# Nanobody replacements against a Zn-ribbon domain-containing OB-fold protein

The surface covered by this nanobody lay on a bacterial Zn-ribbon domain-containing OB-fold protein and was made up of strands and their adjoining loops. It was rich in aspartate and glutamate, mixed with glycines, aliphatic side chains, arginines and a histidine.

Target sequence: MGEATALRAAPWVTRDSEFFWEAARREELVAERCADCGILRSPPRPMCPHCNSVARETQVLSGRGSIYTWVIPRYPVVPGFEGTHIVAVIDLEEGIRLVSNICEIAYEDITADMPVEVFFEPMQDGYKIPLFRPAAG

Starting nanobody: EVQLVESGGRLVRTGGSLRLSCAASGSISSINYMGWFRQAPGKEREVVALIYSKRGTPWHADFVKGRFTISRDNAKNTVYLQMNSLKPEDTAVYYCAAAESYSRWDYWGQGTQVTVSS

This is the structural model for those sequences.
Amino acid sequence: MGEATALRAAPWVTRDSEFFWEAARREELVAERCADCGILRSPPRPMCPHCNSVARETQVLSGRGSIYTWVIPRYPVVPGFEGTHIVAVIDLEEGIRLVSNICEIAYEDITADMPVEVFFEPMQDGYKIPLFRPAAG
Amino acid sequence: EVQLVESGGRLVRTGGSLRLSCAASGSISSINYMGWFRQAPGKEREVVALIYSKRGTPWHADFVKGRFTISRDNAKNTVYLQMNSLKPEDTAVYYCAAAESYSRWDYWGQGTQVTVSS
């Protein structure tokens, strides 16, 4: 984890993402729910992709999911050192997908459908970033 | 093509219980969500509960939370709605529905009538 000695920069908060970042300050992972048909969506959208409603609510998610797919981005190799940065699509148990990082595991140990859980790390300006780690058994 | 067949609707007294069933057949591997909707006379259809097909994760509308429970039997490709503590305002036609990823709710059953008497 090569970039963690200073707090991460605050996120770029937009009108559409404000609800997500405000919830993350409280260590809550949230998504939009269509108020008319009940289906969750991420990222935020003006209209429900399933029923075209513009009515929406915010739902707090459990933070549990599984790894759908992942990549290890390559970067210039420094002799004797290797940074690991695992980017994954998380299949959340509520039926939506989120791109995040997998932490607290070596990349060699990752398997498809591995259970993961959210945790939060501090950022500047009091924000927090949701990240994922192997779920406690 | 997906076919949905509901059953279990009937007349019950206030405070009673009822279980609705929805058997799914056809190309069910393409279904991302199944759910229950209801429509009372003179009212718009409203979502009651849904279940994420891949993980079986349930969700319930606030007006039924604690009283109704959606569940799935994976072996039978059947979704259930357990309805407890029924009230007269729960009287409606209940519809099973299914949605594919990034699709509208395109598959609907014929509906089953639930009537809750005082």

All structures and binding effects here were computed rather than measured, and they may be mistaken. The starting nanobody, which could not be placed reliably on the target, served as the first lead. Each mutant was made from the current lead and compared with it. Residues are numbered sequentially along each chain, not by an antibody scheme.

## Y52N, T57R and R104Y

The first mutant combined Y52N and T57R in CDR2 with R104Y in CDR3, and it ranked lower than the start. It exchanged aromatic and charged groups in both loops, but neither design had a dependable pose, so no contact could explain the difference.

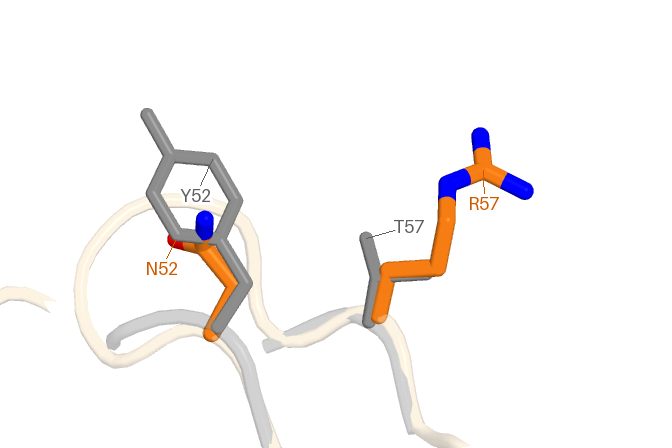
Y52N and T57R, with the old binder laid onto the new pose, old side chains gray and new ones orange; target residues, blue in close-ups, are too distant to appear. Only one of the repeated predictions is pictured each time, with dashes for its possible hydrogen bonds; the description keeps to bonds found in a majority of the models.

## L50Q, Y52S and S103R

L50Q and Y52S in CDR2, together with S103R in CDR3, were predicted to weaken binding. A more polar CDR2 and an added positive charge in CDR3 left the nanobody's position unresolved, and the start remained the current lead.

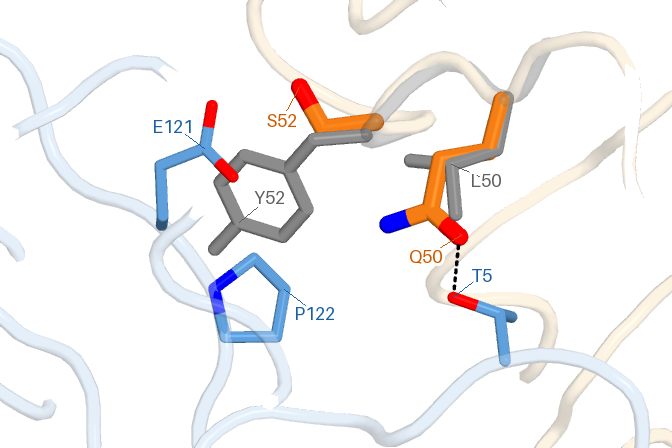
Y52S and L50Q near target T5, E121 and P122, with the old binder laid onto the new pose.

## R55Y, E100D and S103D

With R55Y in CDR2 and E100D and S103D in CDR3, the nanobody ranked higher. It now adopted a defined pose. Y55 lay against target G65 and E93 and hydrogen-bonded to target S66 and to the backbone of S66 and D91. D103 rested on target I39 and H50, while D100 made no persistent contact.

A tyrosine can lay its ring over the flat surface at a glycine while its hydroxyl reaches nearby backbone. That made Y55 a plausible contributor, although this mutant did not separate the replacements. All three were carried forward.

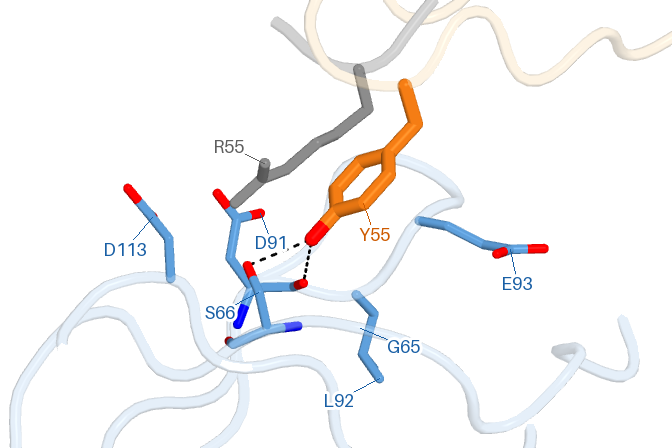
R55Y with target G65, S66, D91, L92, E93 and D113.

## Y55R, T57V and W105I

Y55R and T57V in CDR2, plus W105I in CDR3, were predicted to impair binding severely. In the current lead, T57 had touched target E93 and E94 and hydrogen-bonded to the E93 backbone. W105 had covered target C37 and I39 and bonded to the C37 backbone. Valine and isoleucine side chains cannot form hydrogen bonds, and the Y55 ring was gone too, so any of these losses might explain why the pose became uncertain.

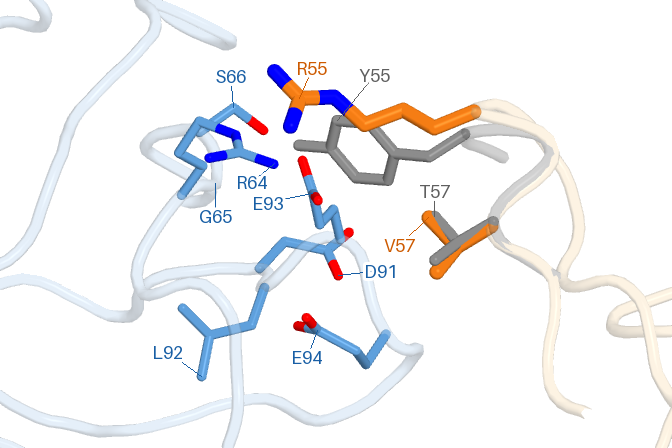
Y55R and T57V laid onto the earlier pose, beside target G65, S66, D91, E93 and E94.

## Y55F, W59S and D103T

The mutant carrying Y55F and W59S in CDR2 and D103T in CDR3 ranked far lower and had no reliable placement. Phenylalanine kept the ring but lacked the hydroxyl suited to bonding with target S66 and D91. Serine removed the broad indole that had lain against target R33, and threonine altered the side chain next to target I39 and H50. Their separate costs were unknown.

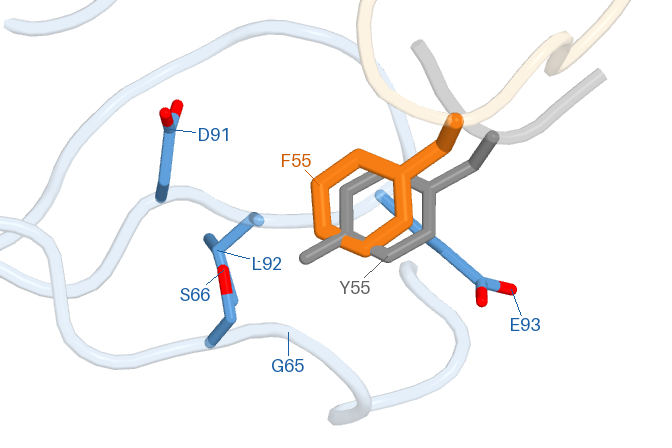
Y55F among target G65, S66, D91, L92 and E93.

## S53L

On its own, S53L in CDR2 was predicted to strengthen binding. Neither serine nor leucine touched the target consistently, so direct contacts did not explain the gain. Leucine may have influenced the shape of the loop that presented Y52, K54 and Y55. This mutant became the current lead.

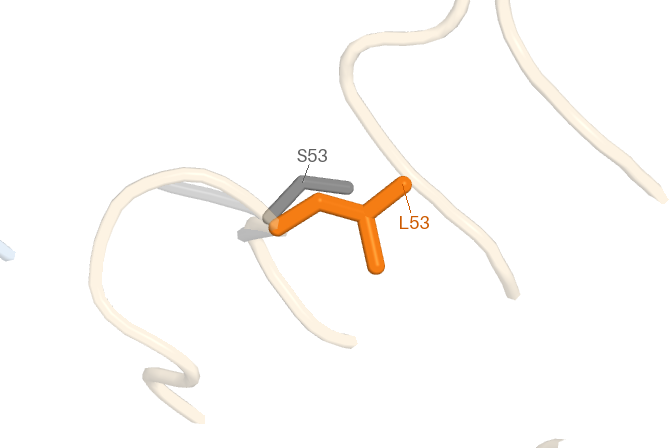
S53L, with no target residue near enough to draw.

## A99G

The single CDR3 replacement A99G ranked far lower. A99 had no lasting contact with the target, yet removing its methyl group left the pose undefined. Glycine gives a backbone more freedom, which may have unsettled CDR3 among these particular neighbours.

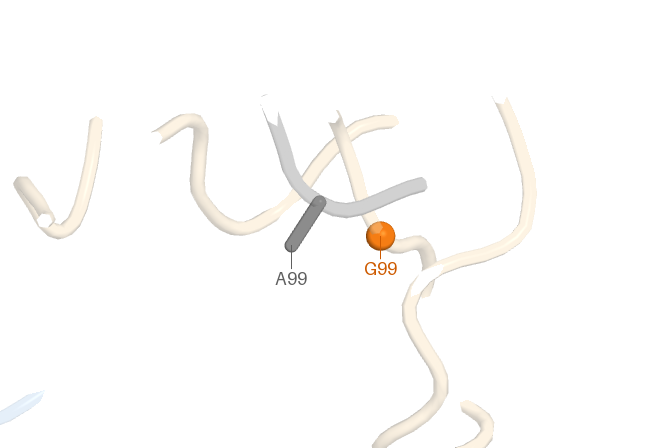
A99G, with no target residue in drawing range.

## I28T, Y33Q and A99G

Combining I28T and Y33Q in CDR1 with A99G in CDR3 was predicted to weaken binding, though a defined pose survived. Y33 had leaned on target I39 and hydrogen-bonded to the backbone of target G95, whereas Q33 only grazed I39. Binder positions 28 and 99 made no regular contact before or after.

Elsewhere, Y102 settled against target G95, I96 and R97 but lost its backbone hydrogen bond to target H50. Packing of K54 against target D91 and of D103 against target I39 also disappeared. The new contacts apparently did not repay these losses, and the current lead stood.

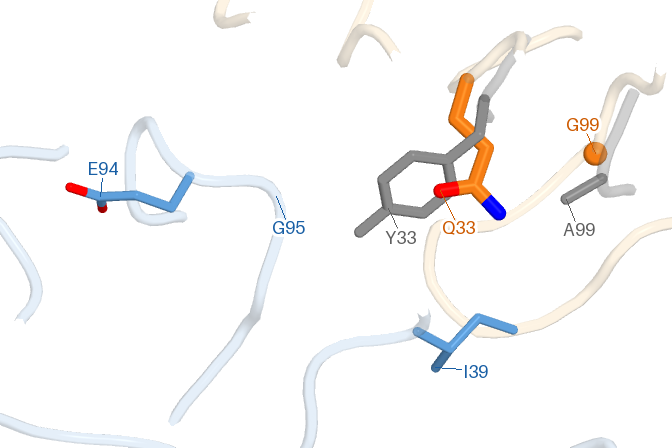
Y33Q and A99G with target I39, E94 and G95.

## I28T, N32A and A99G

I28T and N32A in CDR1, alongside A99G in CDR3, ranked far lower. None of the original residues had held a stable contact, so the interface offered no direct reason for the loss of a defined pose. The result resembled that of A99G alone, which these CDR1 replacements did not rescue.

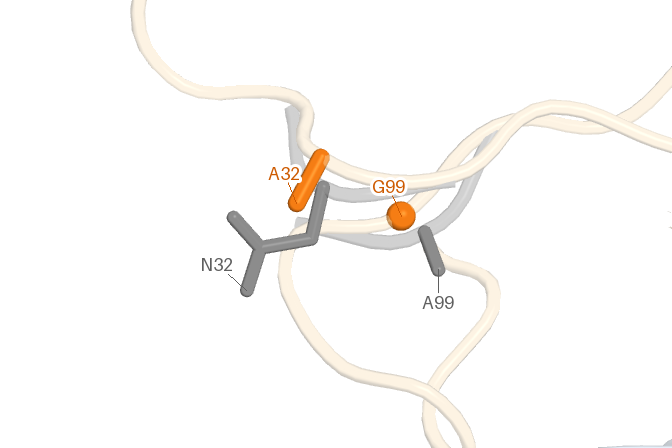
N32A and A99G laid onto the earlier pose, with no target residue close enough to show.

## Y52E, T57N and D103V

Y52E and T57N in CDR2, with D103V in CDR3, were predicted to weaken binding greatly, and no trustworthy pose remained. Y52 had hydrogen-bonded to target D91 and lain over target E94 and G95. Glutamate there would put a negative charge among carboxylates, a likely source of repulsion. The other replacements may also have disturbed the fit of T57 at target E93 and of D103 at target I39 and H50.

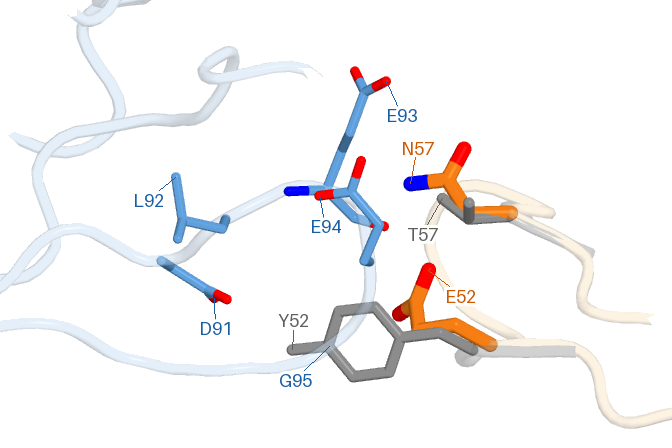
T57N and Y52E laid onto the earlier pose, along target D91 to G95.

## K54D, Y55R and W59Q

A mutant confined to CDR2, with K54D, Y55R and W59Q, ranked far lower and could not be positioned with confidence. K54 had formed salt bridges with target D91 and D113, so aspartate probably turned attraction into repulsion. The aromatic rings that met target E93 and R33 were removed as well. Supplying a positive charge at binder position 55 did not compensate.

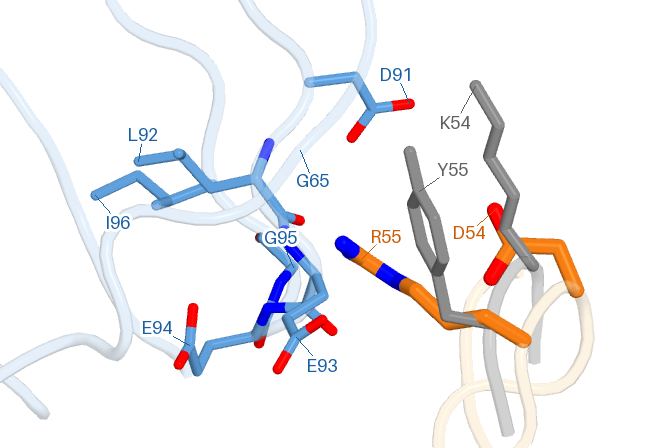
Y55R and K54D laid onto the earlier pose, near target G65 and D91 to I96.

## Y52N, K54N and W59Q

The CDR2 replacements Y52N, K54N and W59Q were predicted to impair binding sharply. Neutral amides can form hydrogen bonds, but they offer neither the charge that K54 brought to target D91 and D113 nor the ring surfaces of Y52 and W59. The pose became uncertain even with Y55 present, suggesting that this tyrosine needed the rest of the loop.

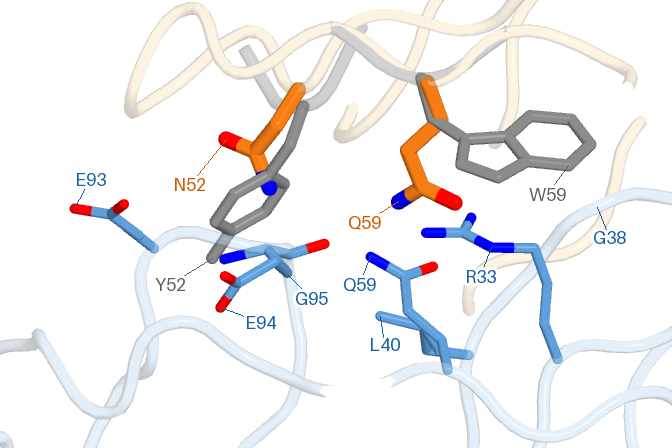
W59Q and Y52N laid onto the earlier pose, with target residues including R33, G38, E94 and G95.

## D103L

D103L in CDR3 ranked lower than the current lead. Leucine preserved the aspartate's packing against target I39 and H50 and its backbone hydrogen bond to H50. The losses lay elsewhere: neighbouring Y102 gave up its backbone bond to target H50, and K54 no longer pressed against target D91. The bulkier, uncharged side chain may have shifted how the nanobody sat.

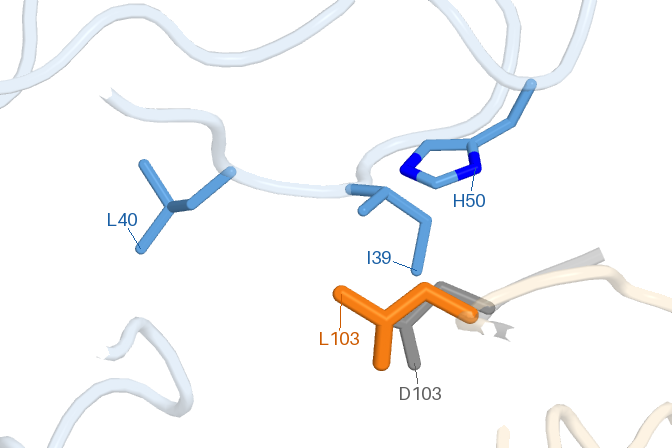
D103L beside target I39, L40 and H50.

## L50N, Y52Q and Y55K

Together, L50N, Y52Q and Y55K in CDR2 were predicted to weaken binding substantially. L50 had covered target G38, Y52 had covered target E94 and G95, and Y55 had bonded to target S66 and D91. Glycines leave backbone exposed for a leucine or a ring to rest on. The polar replacements probably fitted that surface poorly, and no settled pose emerged.

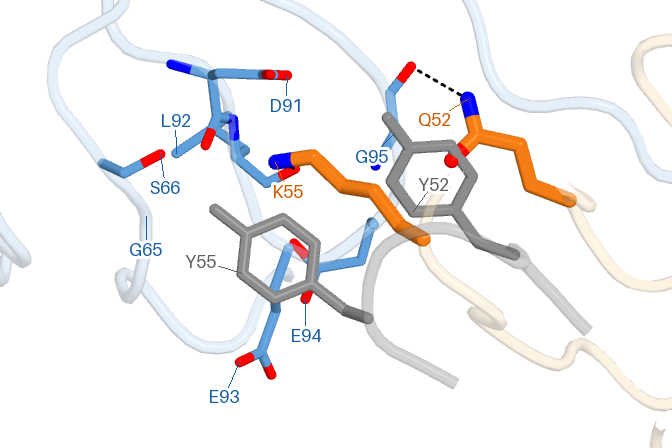
Y55K and Y52Q with target G65, S66 and D91 to G95.

## Y55R, T57S and D103K

Y55R and T57S in CDR2, accompanied by D103K in CDR3, ranked far lower and left the placement unresolved. Serine retained a hydroxyl that might still have reached the backbone of target E93, but the Y55 ring and the small side chain beside target I39 and H50 gave way to long cations. Extra positive charge was evidently not enough, even on an acidic surface.

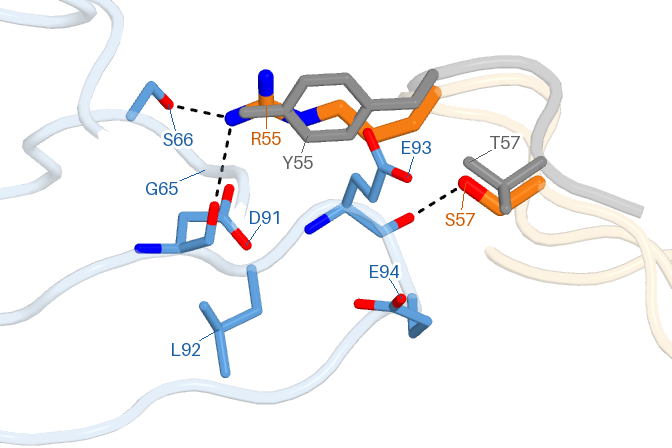
Y55R and T57S with target G65, S66 and D91 to E94.

## N32A, Y33Q and A99G

N32A and Y33Q in CDR1, joined by A99G in CDR3, were predicted to improve binding. Binder positions 32 and 99 still lacked steady contacts, and Q33 merely brushed target I39, without the tyrosine's bond to target G95. The gains came at a distance. Framework V47 met target D36 and formed a backbone-to-backbone hydrogen bond with it, and Y52 added packing against target D91. Meanwhile K54 lost its packing against target D91, D103 its packing against target I39, and Y102 its backbone bond to target H50.

Each replacement had already appeared in a lower-ranking mutant, so the benefit seemed to depend on the combination. G99 had kept a defined pose alongside Q33 but never alongside Y33, hinting that CDR1 and CDR3 adjusted to each other. All three replacements entered the current lead.

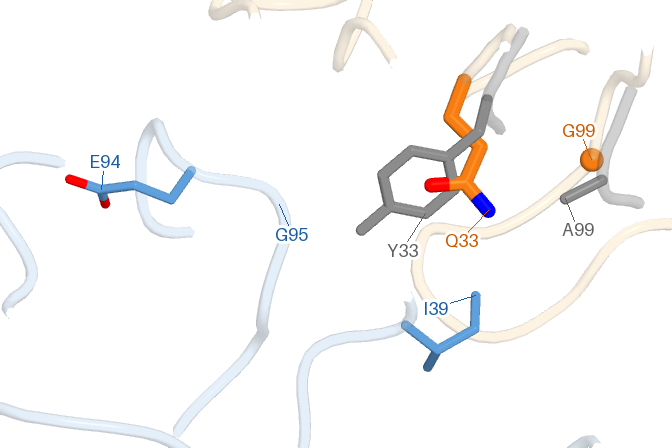
Y33Q and A99G near target I39, E94 and G95.

## D103K

Tested alone, D103K in CDR3 ranked far lower. Aspartate had made only light contact with target I39 and H50. Lysine lay against target P49 instead, and Y52 lost its packing against target D91. As with leucine earlier, a larger side chain without the negative charge appeared to disturb contacts as far away as CDR2.

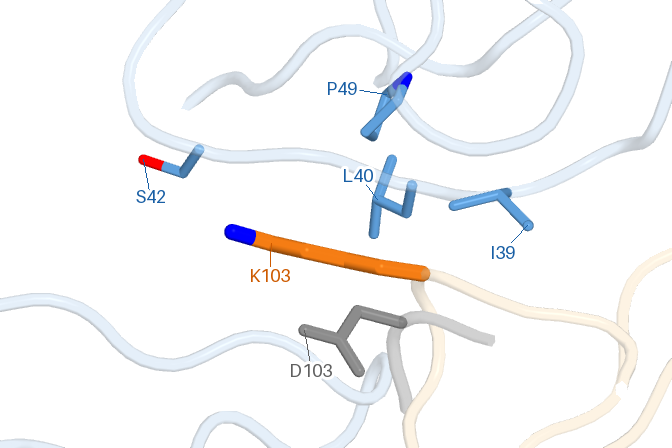
D103K with target I39, L40, S42 and P49.

## A32N, Q33L and Y55R

A32N and Q33L in CDR1, with Y55R in CDR2, were predicted to impair binding heavily, and the pose was no longer defined. A32 and Q33 had contributed little direct contact, whereas Y55 had both packed and hydrogen-bonded around target G65, S66, D91 and E93. Losing the tyrosine was a plausible cause, but the CDR1 replacements could also have upset the combination with G99.

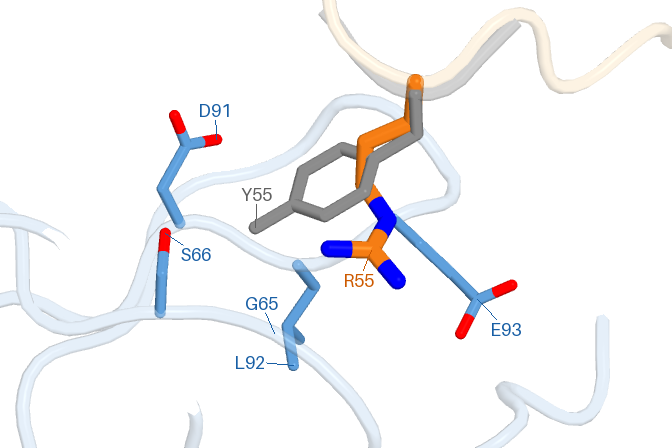
Y55R laid onto the earlier pose, among target G65, S66, D91, L92 and E93.

## The design with N32A, Y33Q, S53L, R55Y, A99G, E100D and S103D

The best design overall was the lead produced by N32A, Y33Q and A99G, which also inherited S53L, R55Y, E100D and S103D. It ranked far higher than the start and had a confidently predicted interface.

Final nanobody: EVQLVESGGRLVRTGGSLRLSCAASGSISSIAQMGWFRQAPGKEREVVALIYLKYGTPWHADFVKGRFTISRDNAKNTVYLQMNSLKPEDTAVYYCAAGDSYDRWDYWGQGTQVTVSS

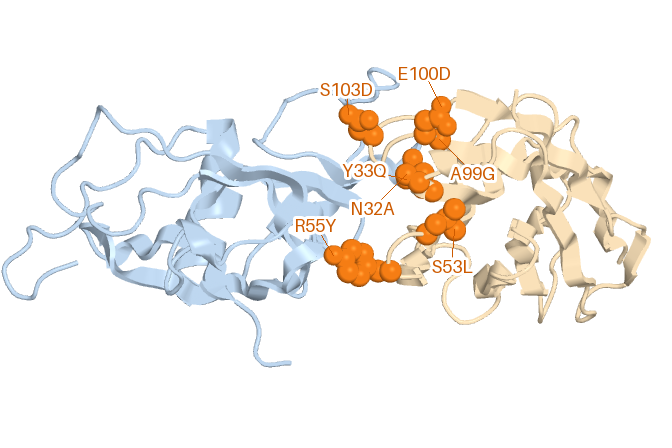
The whole final complex, with the target pale blue, the binder pale orange and side chains that differ from the start as orange spheres.

## What the predictions favored

CDR2 carried much of the modelled interface. The predictions favored tyrosines at binder positions 52 and 55, with rings against target G95 and G65 and hydrogen bonds to target D91 and S66. They also favored a positive residue at 54 for target D91 and D113, threonine at 57 for the target E93 backbone, leucine at 50 over target G38 and tryptophan at 59 against target R33. These preferences were inferred from contacts and grouped replacements, since none of these positions was changed alone.

In CDR3, aromatic Y102 covered target G95 to R97, while W105 lay against target I39 and H50 and bonded to the C37 backbone. Framework F37 met target C37, and V47 met target D36 to G38. Aspartate was preferred to leucine or lysine at binder position 103. Away from the main contacts, the predictions favored L53 and the combination of A32, Q33 and G99. Binder D62 remained close to the like charge of target E57, a possible liability that went untested.

The predictions argued against replacing the CDR2 aromatics with polar or charged side chains, placing acids at binder positions 52 or 54, and introducing G99 alone. Every mutant that put arginine or lysine in place of Y55 ranked far lower, suggesting that this acidic surface rewarded a well-placed positive charge more than an additional one.